# Reading a minibinder interface on sigma-24

The target is bacterial RNA polymerase subunit sigma-24, or possibly one domain of it. The site is mostly helical, with an adjoining loop, and mixes hydrophobic patches with charged side chains.

Target sequence: MNDAEIVRRVLAGDVNAYALLVDSHGVRLLGVISRHVPPDRAAEVAHETFVRAFEKLGTYRAESPFGHWLVRIALRRCSDYWREKARRRETVFSALGPETMDWIESIPSEASLDGLDDLAEKNEAGTLLDWALGQLAPDDRVVLTMTHMDGQALAEVAELMGWSVAKVKVRSFRARRKLRAVLGRLLDR

Starting minibinder, 67 residues: NRERDPRLYESYTARLAERLSDPNDDDDSEEGRRVRRFYRKAAHILGYAMMRRRSIVLDDDRARYGQ

Computed backbone of the complex, before any changes:
């Protein structure tokens, strides 16, 4: 039974069939979410995504795979997380502290995985990533994560975002430039 | 424990280093070299953080590198 058939059954009143969609999509959805929000938030966002998808299930038109439709809902929930974090954090920039540049410079230029385990507290590297992601606009954060960090094909990103491949290329370039500028602020200090 | 995956670390670091590089940056001064070293180090740190952020096992390498 394919996803579109399961959706029709749920909309016809067989709400227990929704568990089939959760079972078949849950692991991969969690994987996508975990790259966009901190790991300790990923399960909560995944749960919220399935709840929201159930509420909006009647809007699914099977013009794209259910998994892609579901991921689009999840990306909106990830954006809500970052928006709320920004609203509550008036000094996100100051969370890095003045020693951050000294710490970055202490890392060897050809750092290895073992070397980073020895030199950096796990919290510091995660803090830098969250700070950098928090400086980006929602679309730039999503495009950066999907194209620059996950290496997903431009055609798949285009399908997920509802964009042309050309727009994905342009926004990927913009996101790269913005990430470089964000990190460059540390050089100006 | 999938948090320590050298292949993901190398992949994320290489992608970030490519994306953070400026192909027109041929400044051989000490400042130019310092700037390039900074972005190389940042790519390693962020690649490390992205690897550690992964919380579930993917079924194959295609999902990690995009298809």
């Amino acid at each position: 039974m394919n996803d579109a058939e399961i959706v029709r059954r749920v909309l016809a009143g067989d709400v227990n069939a929704y568990a089939l969609l959760v079972d078949s999509h849950g692991v991969r959805l969690l994987g996508v979410i975990s790259r966009h929000v901190p790991p300790d938030r990923a399960a909560e966002v995944a749960h919220e995504t399935f709840v929201r998808a159930f509420e909006k299930l009647g809007t699914y038109r099977a013009e794209s795979p259910f998994g892609h439709w579901l991921v689009r809902i999840a990306l909106r929930r990830c954006s809500d997380y970052w928006r709320e974090k920004a609203r509550r954090r008036e000094t996100v920039f100051s969370a890095l502290g003045p020693e951050t540049m000294d710490w970055i410079e202490s890392i060897p230029s050809e750092a290895s995985l073992d070397g980073l385990d020895d030199l950096a507290e796990k919290n510091e590297a995660g803090t830098l990533l969250d700070w950098a992601l928090g400086q980006l606009a929602p679309d730039d954060r999503v495009v950066l994560t999907m194209t620059h960090m996950d290496g997903q094909a431009l055609a798949e990103v285009a399908e997920l975002m509802g964009w042309s491949v050309a727009k994905v290329k342009v926004r990927s370039f913009r996101a790269r430039r913005k990430l470089r500028a964000v990190l460059g602020r540390l050089l100006d200090r | 424990n999938r948090e320590r995956d050298p292949r993901l670390y190398e992949s994320y670091t290489a992608r970030l280093a490519e994306r953070l590089s400026d192909p027109n940056d041929d400044d051989d001064s000490e400042e130019g070299r310092r700037v390039r070293r900074f972005y190389r180090k940042a790519a390693h740190i962020l690649g490390y953080a992205m690897m550690r952020r992964r919380s579930i096992v993917l079924d194959d390498d295609r999902a990690r590198y995009g298809q």

Every structure and binding effect described here is a computational prediction, not a measurement. Each design is made from, and compared with, the best one so far, called the template. Substitutions are always in the binder.

## Around target Met149 and Arg35

With isoleucine in place of Arg19 and tyrosine in place of Asp61, the predicted interaction strengthens. Ile19 keeps the packing against target His148 and Arg176, adds Leu144, and removes a positive charge beside that arginine. Tyr61 reaches target Val27 and Leu30, where aspartate has no lasting contact. Either hydrophobic gain could be responsible, and both substitutions enter the template.

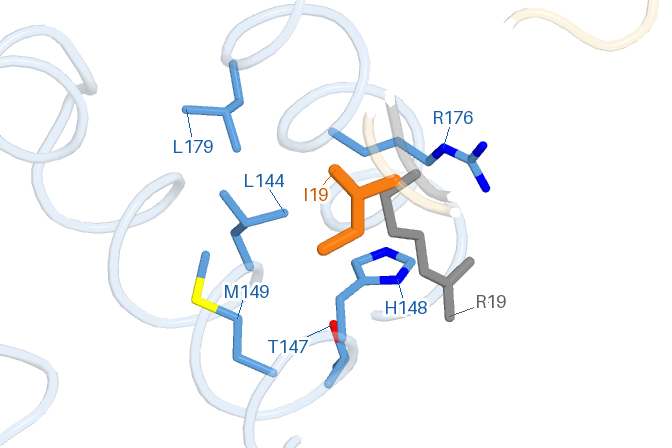
Isoleucine (orange) in place of Arg19 (gray), with target residues including Leu144, His148 and Arg176 in blue. Each close-up shows one of several predicted models, with close polar atoms joined by dashes; only those that persist from model to model count as bonds in the text.

Carrying valine in place of Tyr9, arginine in place of Met50 and phenylalanine in place of Leu58, the binder is predicted to be weaker. Val9 loses most of the tyrosine's contact with target Ser112, Leu113 and Leu116. Arg50 brings like charge near target Arg35, and Phe58 shifts from target Val27 to Gly31. Any of these might hurt, and the template stays.

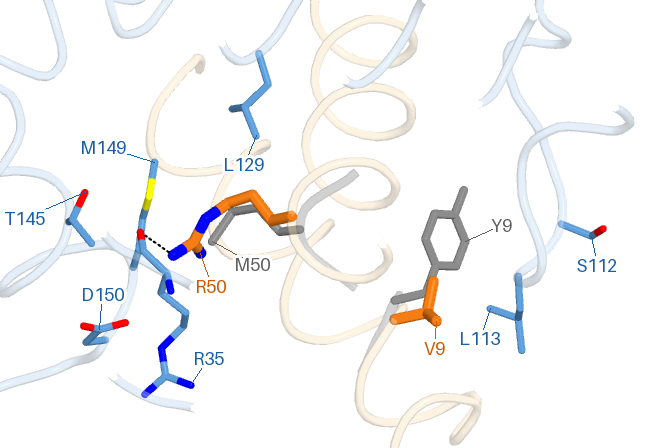
Arginine replacing Met50 and valine replacing Tyr9, with target Arg35, Leu113 and Met149.

Putting arginine in place of Val35 and glutamine in place of Met50 leaves the modelled hold about the same. The new arginine still touches target Leu187, though near positive Arg180. Gln50 trades packing on target Met149 for a hydrogen bond to the backbone of target Arg35. As with every tie, neither substitution is kept.

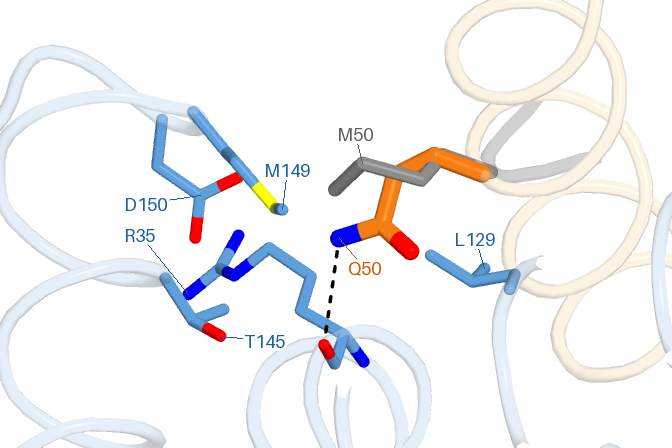
Glutamine replacing Met50, with target Arg35, Leu129 and Met149.

In the design with phenylalanine in place of Leu16 and glutamate in place of Arg54, the computed interaction strengthens. Phe16 rests against target Met149, which leucine only grazes. Glu54 makes little contact, but removes a positive charge beside target Arg35. Better packing and relieved repulsion are both plausible, and both substitutions carry forward.

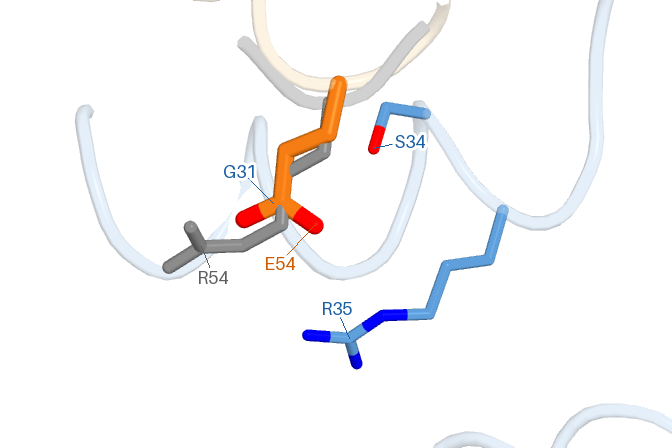
Glutamate replacing Arg54, with target Gly31, Ser34 and Arg35.

With aspartate in place of Glu31 and tryptophan in place of Arg64, the binder is expected to match the template, which stays. Arg64 only brushes target Ala43, and neither newcomer makes lasting contact, so these positions seem peripheral.

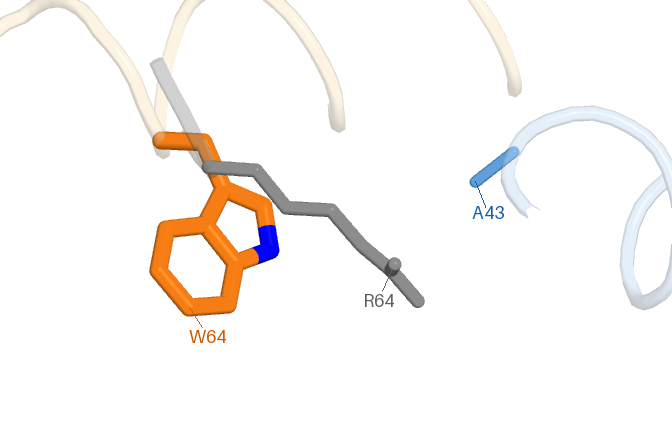
Tryptophan replacing Arg64, with target Ala43.

Next come lysine in place of Arg15, arginine in place of Glu18 and leucine in place of Met50: the predicted hold is neither tighter nor looser. Lys15 preserves the packing and hydrogen bond with target Met149. Position 18 loses its backbone hydrogen bond to target Arg176, and Leu50 keeps target Arg35 but loses Leu129. None is kept.

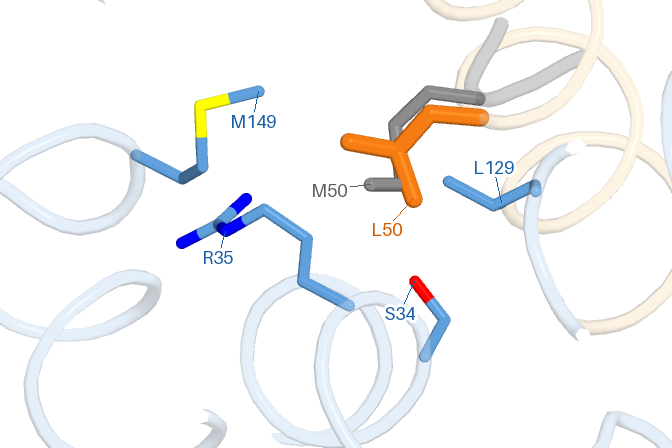
Leucine replacing Met50, with target Arg35, Leu129 and Met149.

With tryptophan in place of both Pro6 and Ser21, and glutamate in place of Tyr12, the modelled interaction is preserved. Glu12 exchanges tyrosine's hydrogen bond and packing for a salt bridge to target Arg35, perhaps an even trade. The tryptophans merely retain existing contacts, and the template stands.

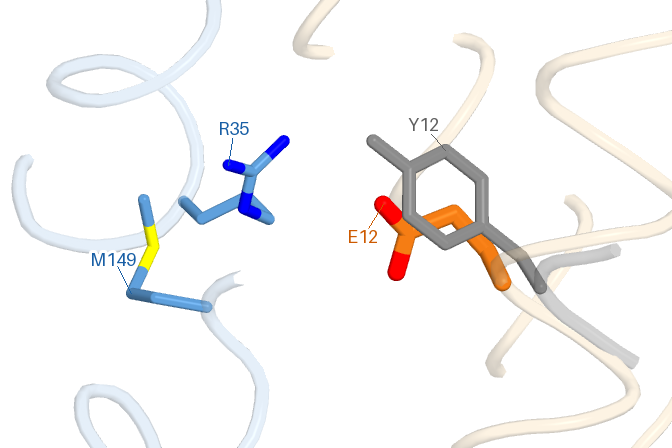
Glutamate replacing Tyr12, with target Arg35 and Met149.

## The target loop and the leucine-rich helices

Carrying isoleucine in place of Pro6, threonine in place of Tyr9 and arginine in place of Tyr48, the binder is predicted to be no different. Losing both rings reduces packing around target Leu113, but Arg48 forms a salt bridge with target Asp117, which may compensate. The template is unchanged.

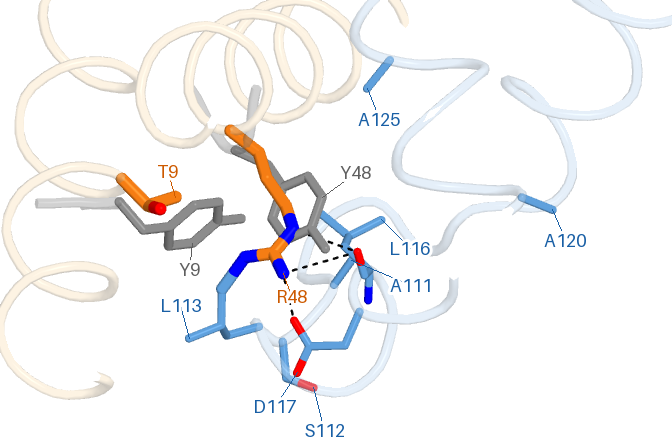
Arginine replacing Tyr48 and threonine replacing Tyr9, with target Leu113, Leu116 and Asp117.

Tyrosine in place of both Phe16 and Phe38 leaves the computed hold much as it is. Tyr16 still lies against target Met149, while Tyr38 gains a hydrogen bond to the backbone of target Leu183 and loses Leu186. The added hydroxyls offer no apparent net benefit and are dropped.

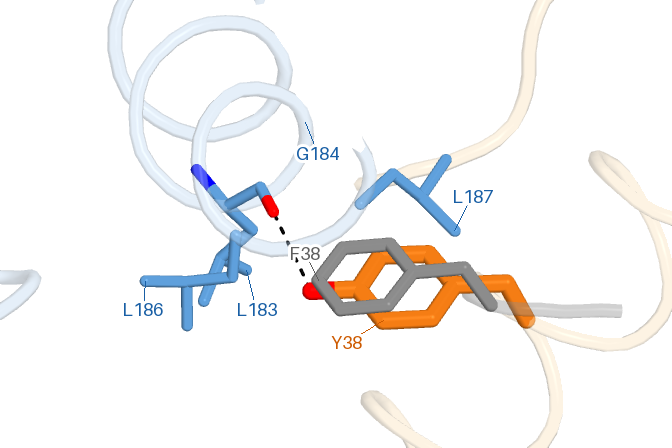
Tyrosine replacing Phe38, with target Leu183, Leu186 and Leu187.

In the design with leucine in place of Phe16 and valine in place of Leu46, the predicted interaction is preserved. Leu16 loses target Met149, although binder Met50 picks it up, and Val46 keeps target Leu128 but not Leu129. This hints that Phe16 is dispensable, though the template retains it and Leu46.

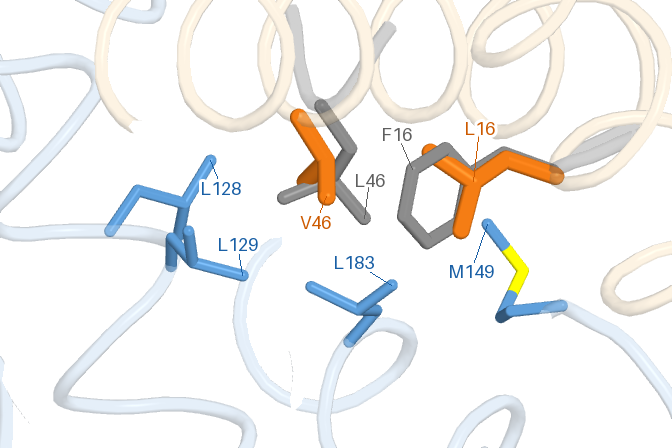
Valine replacing Leu46 and leucine replacing Phe16, with target Leu128, Leu129 and Met149.

With glutamine in place of Arg34 and tyrosine in place of Arg40, the binder is expected to equal the template, which stays. Position 34 hardly meets the target either way. Tyr40 gives up a salt bridge to target Glu110, suggesting that this pair contributes little.

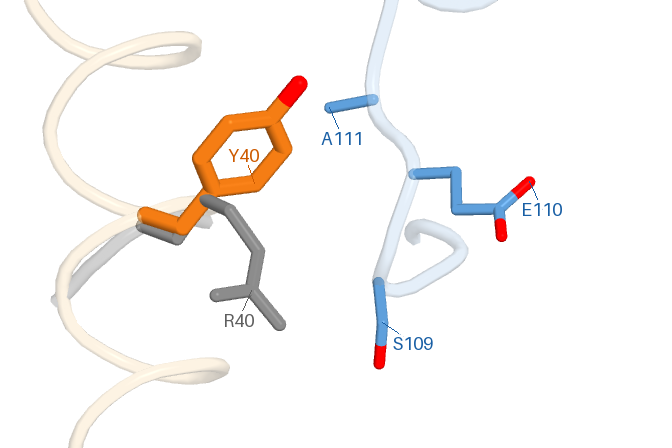
Tyrosine replacing Arg40, with target Ser109, Glu110 and Ala111.

## Along both binder helices

Now take lysine in place of Pro6, phenylalanine in place of Tyr9 and asparagine in place of Arg53: the predicted hold is tighter. Phe9 keeps the ring's packing, Lys6 only skims target Leu113, and Asn53 retains target Pro39 while losing Ser34 and a salt bridge to Asp130. These contacts do not explain the gain, although a new backbone hydrogen bond between binder Lys41 and target Ser109 may help. All three substitutions join the template.

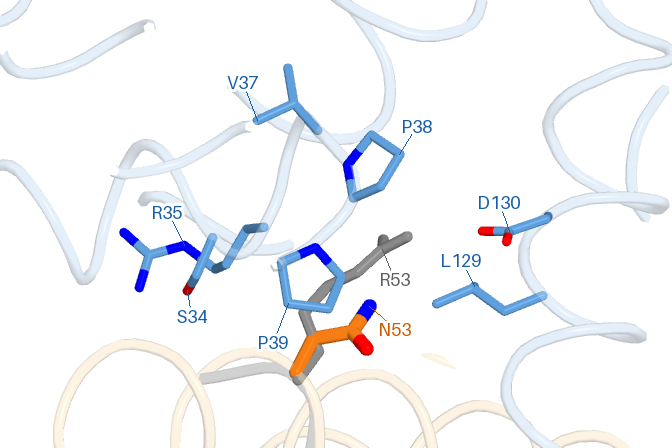
Asparagine replacing Arg53, with target Ser34, Pro39 and Asp130.

With arginine in place of both Tyr12 and Lys41, the computed interaction is preserved. Arg12 puts like charge near target Arg35. Arg41 keeps lysine's packing and its hydrogen bond to the backbone of target Ile107, but loses those to Ile104 and Ser109. The contacts leave the lack of a penalty unexplained, and neither substitution is kept.

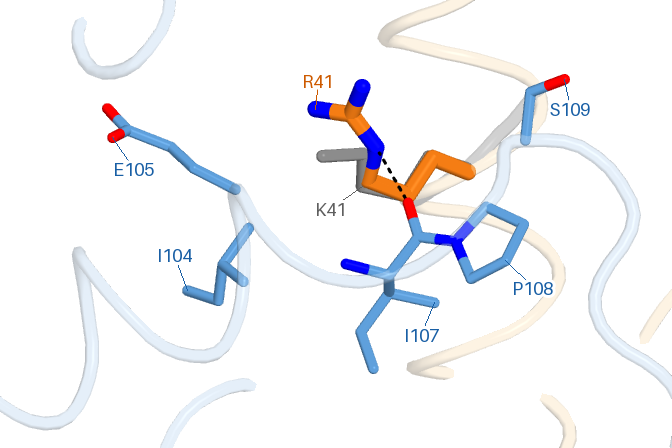
Arginine replacing Lys41, with target Ile104, Ile107 and Ser109.

Carrying threonine in place of Asp22, isoleucine in place of Leu46 and glycine in place of Leu58, the binder is predicted to be weaker. Thr22 gains packing on target Arg180, but Ile46 leaves target Leu128 and Leu129 for Leu183. Gly58 loses target Val27, and glycine also tends to destabilize helices. Either leucine's loss could be the cause, and the template stands.

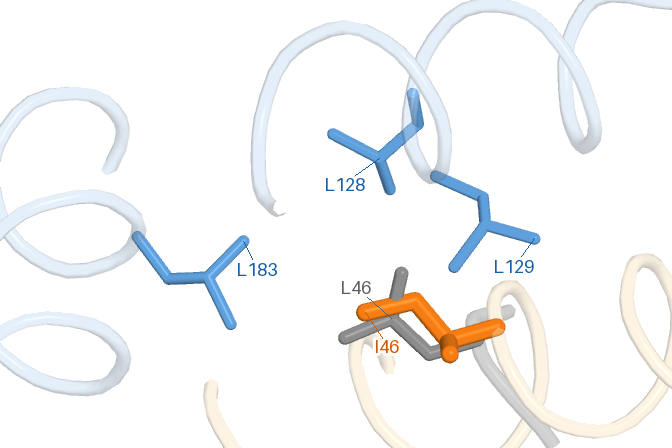
Isoleucine replacing Leu46, with target Leu128, Leu129 and Leu183.

Valine in place of Phe9 and glutamate in place of Leu20 make the modelled hold far looser. Val9 keeps target Leu113 but loses Ser112 and Leu116. Leu20 nestles against target Leu179, Arg180 and Leu183, whereas glutamate only grazes Arg180. A charge probably suits this largely hydrophobic patch poorly, though its effect is not isolated. Neither substitution is kept.

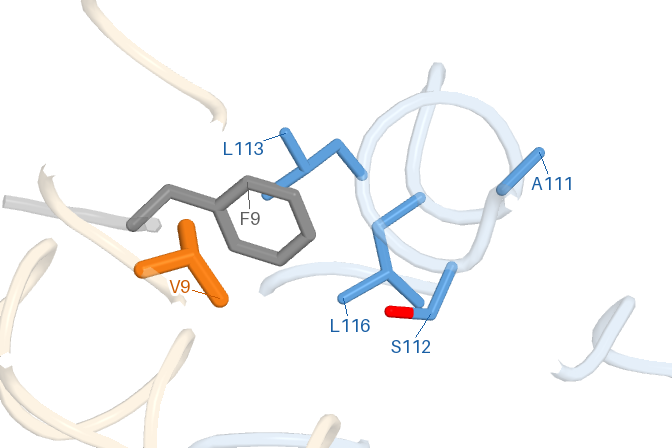
Valine replacing Phe9, with target Ser112, Leu113 and Leu116.

## The whole interface

The best design carries Lys6, Phe9, Phe16, Ile19, Asn53, Glu54 and Tyr61. It is predicted to bind far better than the start, with a confidently modelled interface.

Final sequence: NRERDKRLFESYTARFAEILSDPNDDDDSEEGRRVRRFYRKAAHILGYAMMRNESIVLDDYRARYGQ

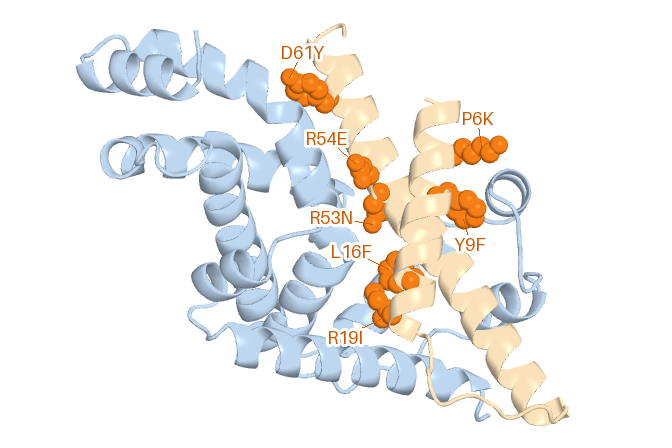
The final complex, with the target pale blue, the binder pale orange and side chains that differ from the start as orange spheres.

The predictions favor hydrophobic packing along both binder helices. On the first, Ile19 meets target Leu144 and His148, Leu20 meets target Leu179 and Leu183, and Phe9 covers target Leu113 and Leu116. On the second, Leu46 lies against target Leu128 and Leu129, while Leu58 and Tyr61 cover target Val27. Binder Phe38 and Tyr48 also pack broadly but tolerate the replacements tried. Binder Tyr39, Ile45 and Ala49 sit in the interface too, though their importance is untested.

Among polar positions, the favored design uses Lys41 to hydrogen-bond with the target backbone, a small neutral Asn53, and Glu54, which ends up in a salt bridge with target Arg35. Binder positions 12 and 40 appear permissive.

The predictions argue against glutamate at binder position 20, valine at 9, arginine at 50, isoleucine at 46, and glycine or phenylalanine at 58. Each appears only alongside other substitutions, so treat these as cautions about the combinations tried.